Designing a minibinder against SixA

The target is the putative phosphohistidine phosphatase SixA from Calditerrivibrio nitroreducens.

Target sequence: MKVYFIRHAIAMEREEWKDDDLKRPLTKDGIKKFKSFFKKISRSLKKPDLLIASEAERSIATAKIIARIYDIDYKIDNRINPGADIMQYKLLLDEMADNNINSVAIVGHEPDLSNFISFYIAETALSLKLKKGAIVYVKDKVLYGLIQPDLI

Starting binder: NLSAETGRPVTDAIIMEMMRLLREEGEDAMRAYVAEKAAEGVQALALERHMNFLKWYVPMKQEAAQ

Folding the sequences together gives this model.
């Protein structure tokens, strides 16, 4: 199964946000940068069978950008919410595999993504840097790419 | 690909119990459980890799929750 692990785009700083953290929005600049980046990547990265966001607004808004570029829908799943355990990510991906899903994109949060990717592909701690909007492409638990927005 | 390992695969239930033991009872309790599962025919090298991962992951996860 192919998996696109995607960190949500640039959001307002936590220190500047005084409401529920799940409601913390993307910045206008973050939206613009992610749209530009993802349009470039989507030329080579084919649309997934499923696109999944967390309940966090910053995840949902990032998924909406992806969904519009690929002309697909997205779903919300709380097992990838901020602070999710590696086993919550595993249960989600195992359900996709059990339902014969060939590819999934998930818009998650740091450090949860890096922790799960380390578990999923290596079963050891990996020194990973996933900037906001970064994409990790994995197929059959093999790392194919780590794509940082600021490198392209 | 870990296909070179012999024995039954490490299950989700085993990983979850290893994490619980490490969080609640300590590393020695988790090591004793790993030894028991290896003796029961669970893949010993996979158990060791998961134990080493969890020794990194569990403390780091707890610190991040602060």
């Amino acid at each position: 199964m192919k998996v696109y692990f995607i960190r949500h785009a640039i959001a307002m700083e936590r220190e500047e946000w005084k409401d529920d953290d799940l409601k913390r929005p993307l910045t206008k600049d973050g939206i613009k940068k992610f749209k530009s980046f993802f349009k470039k990547i989507s030329r080579s990265l084919k649309k997934p069978d499923l696109l999944i966001a967390s309940e966090a607004e910053r995840s949902i808004a990032t998924a909406k950008i992806i969904a519009r570029i690929y002309d697909i829908d997205y779903k919300i799943d709380n097992r990838i919410n901020p602070g999710a355990d590696i086993m919550q990510y595993k249960l989600l991906l195992d359900e996709m595999a059990d339902n014969n899903i060939n590819s999934v994109a998930i818009v998650g949060h740091e450090p949860d993504l890096s922790n799960f990717i380390s578990f999923y592909i290596a079963e050891t701690a990996l020194s990973l840097k996933l900037k906001k909007g970064a994409i990790v492409y994995v197929k059959d638990k093999v790392l194919y790419g780590l794509i940082q927005p600021d490198l392209i | 690909n870990l296909s070179a390992e012999t024995g039954r695969p490490v299950t989700d239930a085993i990983i979850m119990e290893m994490m619980r033991l490490l969080r609640e009872e300590g590393e020695d309790a988790m090591r004793a459980y790993v030894a028991e599962k290896a003796a029961e025919g669970v893949q010993a090298l996979a158990l060791e890799r998961h134990m080493n991962f969890l020794k990194w992951y569990v403390p780091m996860k707890q610190e991040a929750a602060q």

All structures and outcomes here are computed predictions, and none has been confirmed by experiment.

Round 1 mutates the starting binder's Ile15 to Trp and Trp56 to Leu. Ile15, in helix 1, rests against the target's Met87 and Phe119, while Trp56, in helix 3, meets the target's Asn115 and Ala125. Does the pair weaken or strengthen binding?

Prediction: It weakens it greatly, and the starting design remains the current lead. The variant cannot be placed reliably on the target. Crowding at position 15 or lost contact at 56 could be responsible.

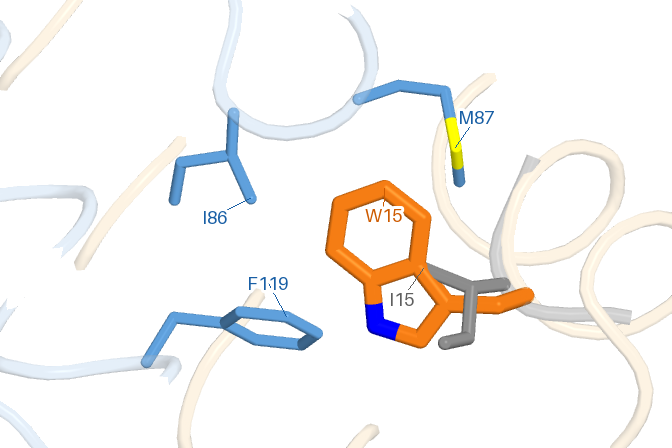
Ile15 to Trp near target Ile86, Met87 and Phe119, with the old side chain gray, the new one orange and target residues blue. Here and below, any dashes link polar atoms that lie close in one sampled model; only those that persist from model to model count as bonds in the text.

Round 2 changes His50 to Ala in helix 3, where the histidine touches the target's Phe119. Is this a better binder, a worse one or an equivalent?

Prediction: About equivalent, so the lead stays. Alanine makes no lasting contact with the target, which suggests that the histidine contributes little in this design.

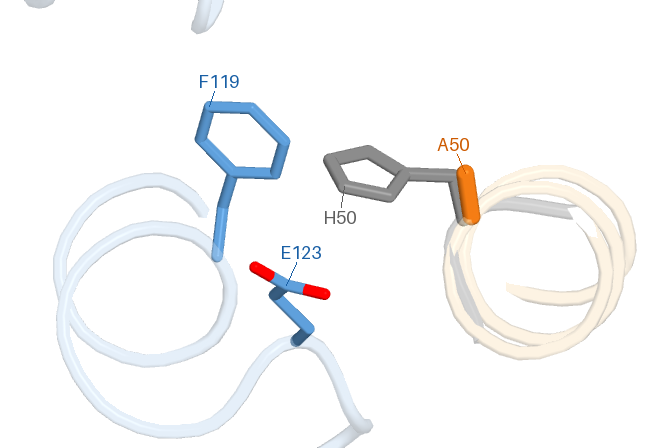
His50 to Ala, with target Phe119 and Glu123.

Round 3 changes Phe53 to Leu. This helix 3 ring sits among the target's Ile86, Ser118, Phe119, Glu123 and Thr124. Does the variant improve binding?

Prediction: No, it is a large regression and is dropped. No dependable bound arrangement emerges. Leucine is also hydrophobic, but probably cannot cover this patch as the broad, flat ring does.

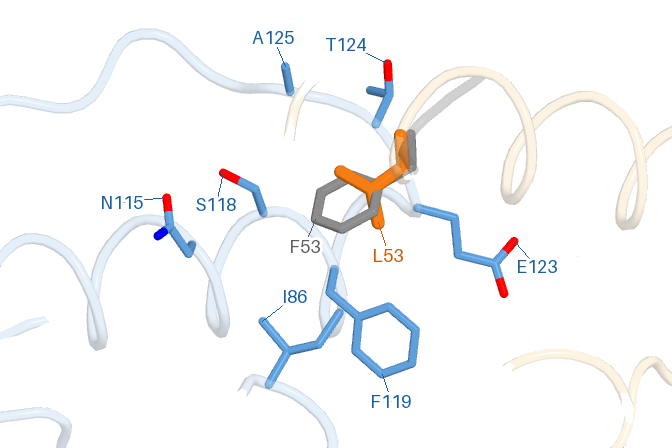
Phe53 to Leu, with target residues including Ile86, Ser118 and Phe119.

Round 4 changes Ile15 to Arg, at the helix 1 contact with the target's Met87 and Phe119. Before this goes on an order sheet, does it hurt binding?

Prediction: No, it helps, and the variant becomes the current lead. Arginine keeps both contacts, presumably through its long hydrocarbon stem, despite lying near the positive charge of target Lys90. Binder His50 gains a hydrogen bond to target Glu123, while binder Arg49 trades its salt bridge with Glu123 for simple packing. Binder Met19 shifts from target Met87 to Asp85. The benefit may come partly from these rearrangements.

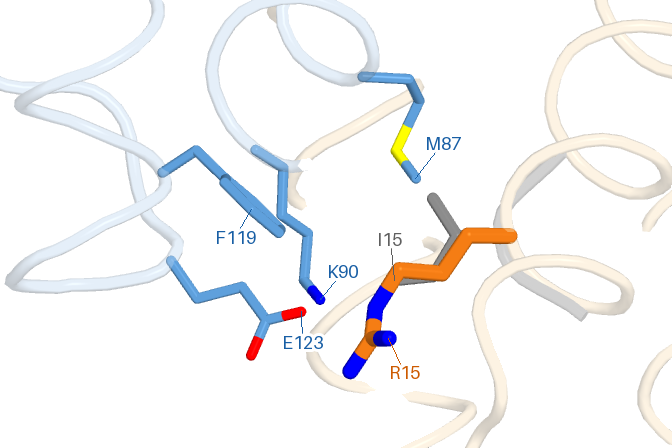
Ile15 to Arg, with target Met87, Lys90, Phe119 and Glu123.

Round 5 combines Phe53 to Asn with Lys61 to Tyr, both in helix 3. Phe53 covers the patch around target Phe119. Lys61 hydrogen bonds to the target's backbone at Gly83 and Ala84 and forms a salt bridge with its Asp112. Is there any binding penalty?

Prediction: Yes, a heavy one, and neither mutation is kept. The binder has no convincing placement. Given round 3, losing the ring is a likely cause, though losing lysine's polar contacts may add to it.

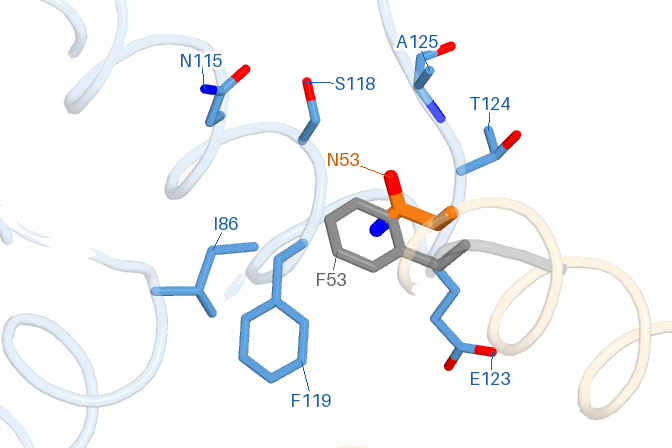
Phe53 to Asn, with target residues including Ile86, Phe119 and Thr124.

Round 6 changes Asp12 to Leu and Met19 to Glu in helix 1. Asp12 touches target Met87 and forms a salt bridge with target Lys90, but lies near the target's negative Asp94. Met19 leans on target Asp85 and Ile86. Is the variant better, worse or a tie?

Prediction: Far worse, so the lead holds. The modelled complex is too uncertain to show contacts. Glutamate may be repelled by Asp85, and leucine cannot form a salt bridge, but the effects cannot be separated.

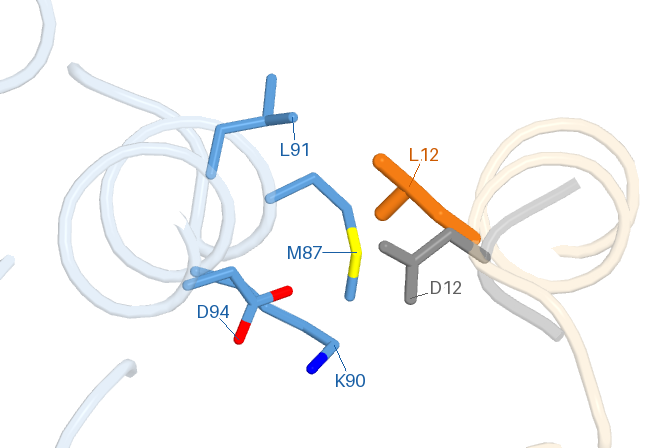
Asp12 to Leu, with target Met87, Lys90, Leu91 and Asp94.

Round 7 changes only Met19 to Lys, beside the target's Asp85 and Ile86. Does this weaken or strengthen binding?

Prediction: It weakens it sharply, and Met19 stays. No trustworthy complex forms in the prediction, although lysine could in principle pair with Asp85. The site appears to prefer methionine's uncharged, hydrophobic side chain.

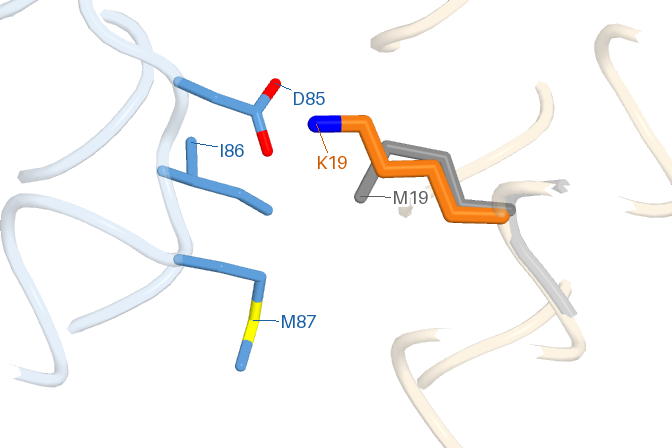
Met19 to Lys, overlaid on the earlier design's pose, with target Asp85, Ile86 and Met87.

Round 8 pairs Asp12 to Gly with Phe53 to Ile. Asp12 contacts target Met87 and Lys90, and Phe53 occupies the patch around target Ile86 and Phe119. Is this binder better, worse or equivalent?

Prediction: Much worse, and both mutations are discarded. Its position on the target is unresolved. Isoleucine may be another poor substitute for the ring, while glycine removes a side chain and could loosen helix 1.

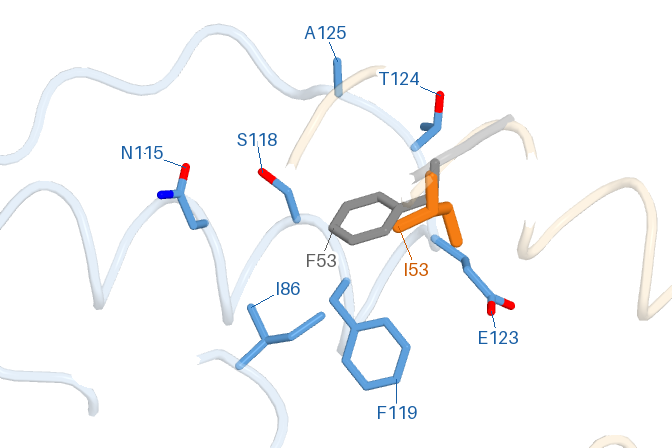
Phe53 to Ile, overlaid on the earlier design's pose, with target residues including Ile86 and Phe119.

Round 9 changes Arg23 to Lys in helix 1, where arginine forms a salt bridge with target Asp85. Is this an improvement in binding?

Prediction: No, a regression, so Arg23 stays. Lysine keeps the salt bridge, while other contacts shift: binder Asp12, for example, leaves target Met87 and gains a salt bridge with target Lys141. These contacts do not clearly explain the decline.

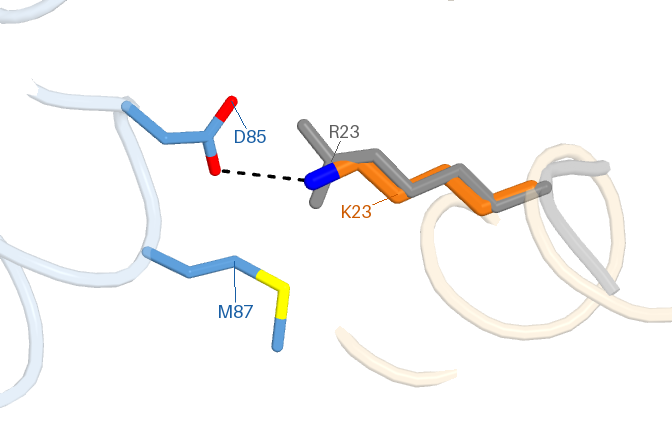
Arg23 to Lys, with the old binder overlaid on the new pose, near target Asp85 and Met87.

Round 10 changes Asp12 to Asn. The aspartate touches target Met87 and sits near both the target's positive Lys90 and its negative Asp94. Does the mutation hurt binding?

Prediction: No, it helps, and Asn12 joins Arg15 in the current lead. Asparagine hydrogen bonds to both Lys90 and Asp94 and nestles against target Met87 and Leu91. Removing the charge probably turns a repelling neighbour into a partner. Binder Arg15 also gains a salt bridge with target Glu123, and binder Met19 regains Met87.

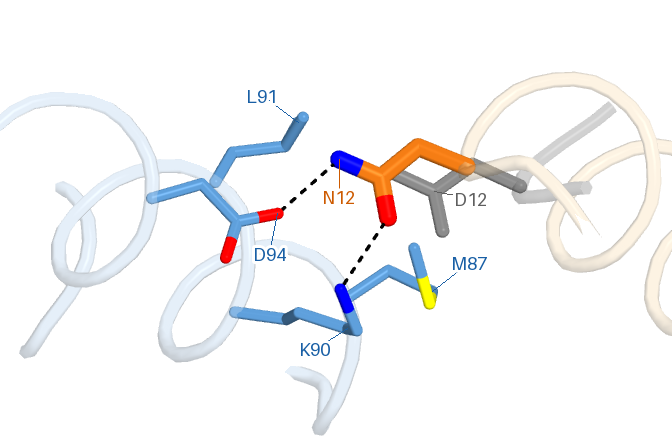
Asp12 to Asn, with target Met87, Lys90, Leu91 and Asp94.

Round 11 changes Glu48 to Leu, at a helix 3 position with no persistent target contact. Does it carry a binding penalty?

Prediction: Yes, a large one, and Glu48 stays. The variant has no reliable docking position. Interface contacts do not explain this, though the glutamate may matter to the binder's own structure.

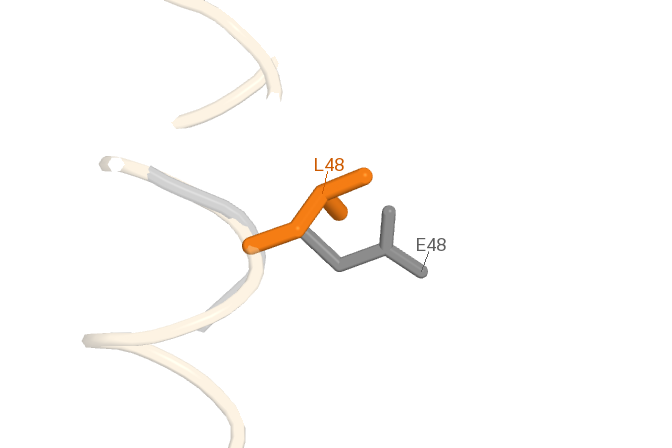
Glu48 to Leu, overlaid on the earlier design's pose, with no target residue close enough to draw.

Round 12 changes Glu24 to Asp in helix 1 and Met60 to Arg in helix 3. Glu24 has no regular contact with the target, while Met60 rests on target Asn115. Better, worse or a tie?

Prediction: Better, and both mutations enter the current lead. Asp24 still has no regular contact, and Arg60 only grazes Asn115. Binder Arg23 loses its salt bridge with target Asp85, and binder Lys61 its hydrogen bond to target Ala84. The contacts do not account for the gain, and neither mutation can be credited alone.

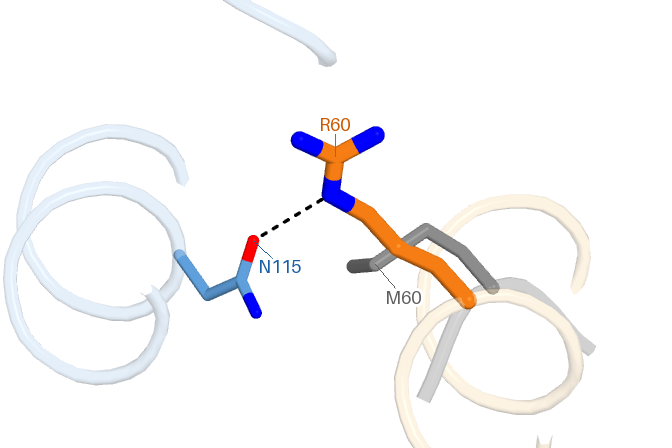
Met60 to Arg, with target Asn115.

Round 13 changes Arg15 to Met. The arginine now lies along the target's Met87, Lys90 and Phe119 and forms a salt bridge with its Glu123. Does this weaken or strengthen binding?

Prediction: It weakens it, so Arg15 stays. Methionine still touches Met87 and Phe119, but the salt bridge goes, as does binder His50's hydrogen bond to Glu123. As with isoleucine, hydrophobic contact alone seems to offer less than arginine does.

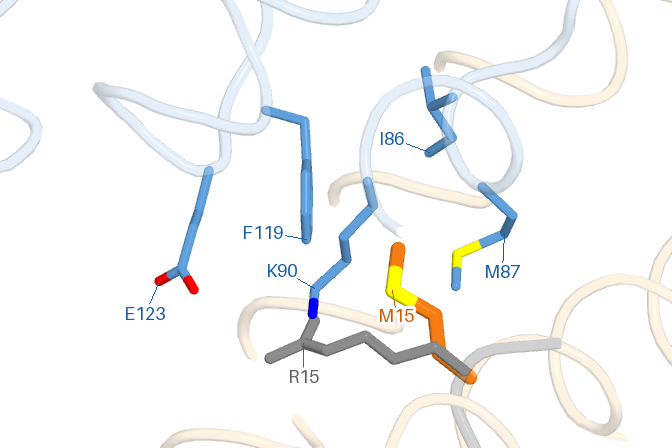
Arg15 to Met, with target Ile86, Met87, Lys90, Phe119 and Glu123.

Round 14 changes Met19 to Asn, where methionine now touches target Asp85 and Met87. Is the result a better, worse or equivalent binder?

Prediction: A far worse binder, which is set aside. No clear binding mode emerges. Short, polar asparagine probably cannot replace methionine's hydrophobic reach, in keeping with the lysine and glutamate variants.

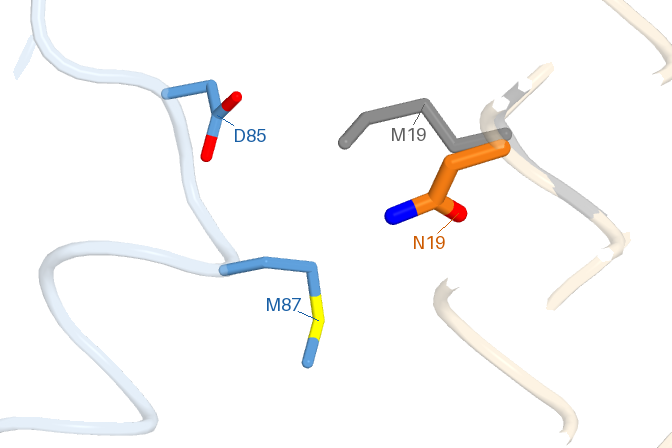
Met19 to Asn, overlaid on the earlier design's pose, with target Asp85 and Met87.

Round 15 changes Asn12 to His. Asparagine touches the target's Met87 and Leu91 and hydrogen bonds to its Lys90 and Asp94. Does binding improve?

Prediction: No, it regresses badly, and the lead is unchanged. Histidine keeps the packing but loses the hydrogen bonds, perhaps because its ring holds its polar atoms in unsuitable places.

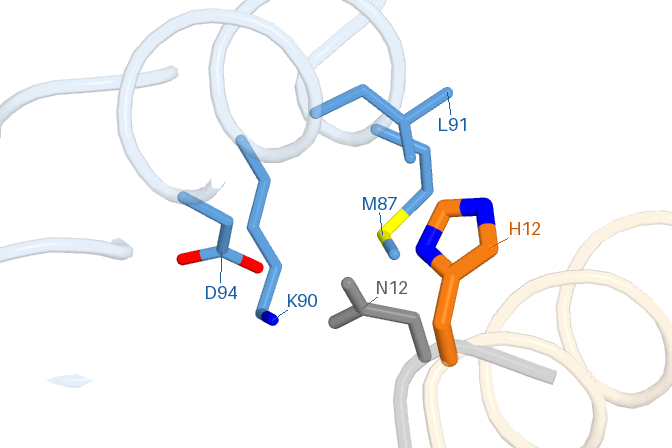
Asn12 to His, with target Met87, Lys90, Leu91 and Asp94.

Round 16 changes Asn12 to Asp and His50 to Arg. Asn12 links target Lys90 and Asp94, while His50 touches target Phe119 and hydrogen bonds to target Glu123. Would this pair hurt binding?

Prediction: Yes, binding suffers greatly, and neither is kept. Asp12 forms a salt bridge with Lys90, and Arg50 with Glu123. However, Asp12 again lies near negative Asp94, position 50 leaves Phe119, and binder positions 12 and 15 leave target Met87. The new salt bridges apparently cannot offset the repulsion and lost packing.

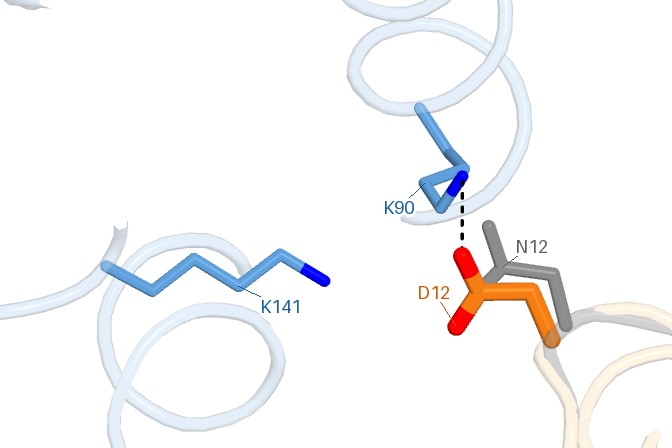
Asn12 to Asp, with the old binder overlaid on the new pose, near target Lys90 and Lys141.

Round 17 changes Asn12 to Phe, replacing the amide that bonds to target Lys90 and Asp94 with an aromatic ring. Is there a binding penalty?

Prediction: Yes, a steep one, so Asn12 stays. Phenylalanine lies against target Met87, Lys90 and Leu91 but makes no hydrogen bonds. As with histidine, packing seems unable to replace them.

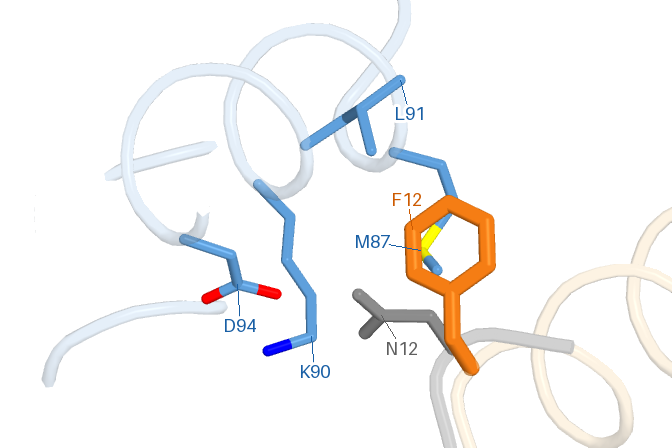
Asn12 to Phe, with target Met87, Lys90, Leu91 and Asp94.

The best design overall is the lead from round 12, which carries Asp12 to Asn, Ile15 to Arg, Glu24 to Asp and Met60 to Arg. It is predicted to bind far better than the start, with a confidently modelled interface.

Final binder: NLSAETGRPVTNAIRMEMMRLLRDEGEDAMRAYVAEKAAEGVQALALERHMNFLKWYVPRKQEAAQ

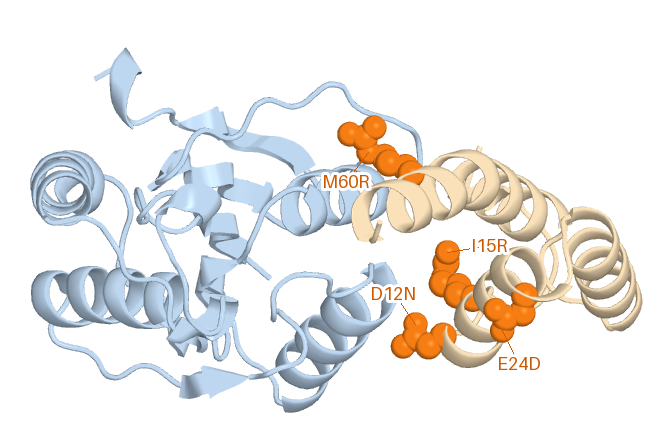
The whole final complex, with the target pale blue, the binder pale orange and side chains that differ from the start as orange spheres.

The predictions favor a binder that covers the target's hydrophobic Ile86, Met87 and Phe119 while matching the polar groups around them. In binder helix 1, that means a neutral amide at 12 to hydrogen bond with target Lys90 and Asp94, arginine at 15 to combine packing with a salt bridge to target Glu123, and methionine at 19. In helix 3, they favor phenylalanine at 53. Binder Met16, Trp56, Tyr57 and Lys61 also line the interface, though none is mutated alone, and His50 appears dispensable in the starting design, before it bonds to Glu123. Asp24 and Arg60 are supported only as a pair.

The predictions argue against rings or a negative charge at binder position 12, charged or polar residues at 19, and smaller side chains at 53. They also favor keeping Arg23 and Glu48, so neither a conservative swap nor a position outside the interface should be assumed harmless.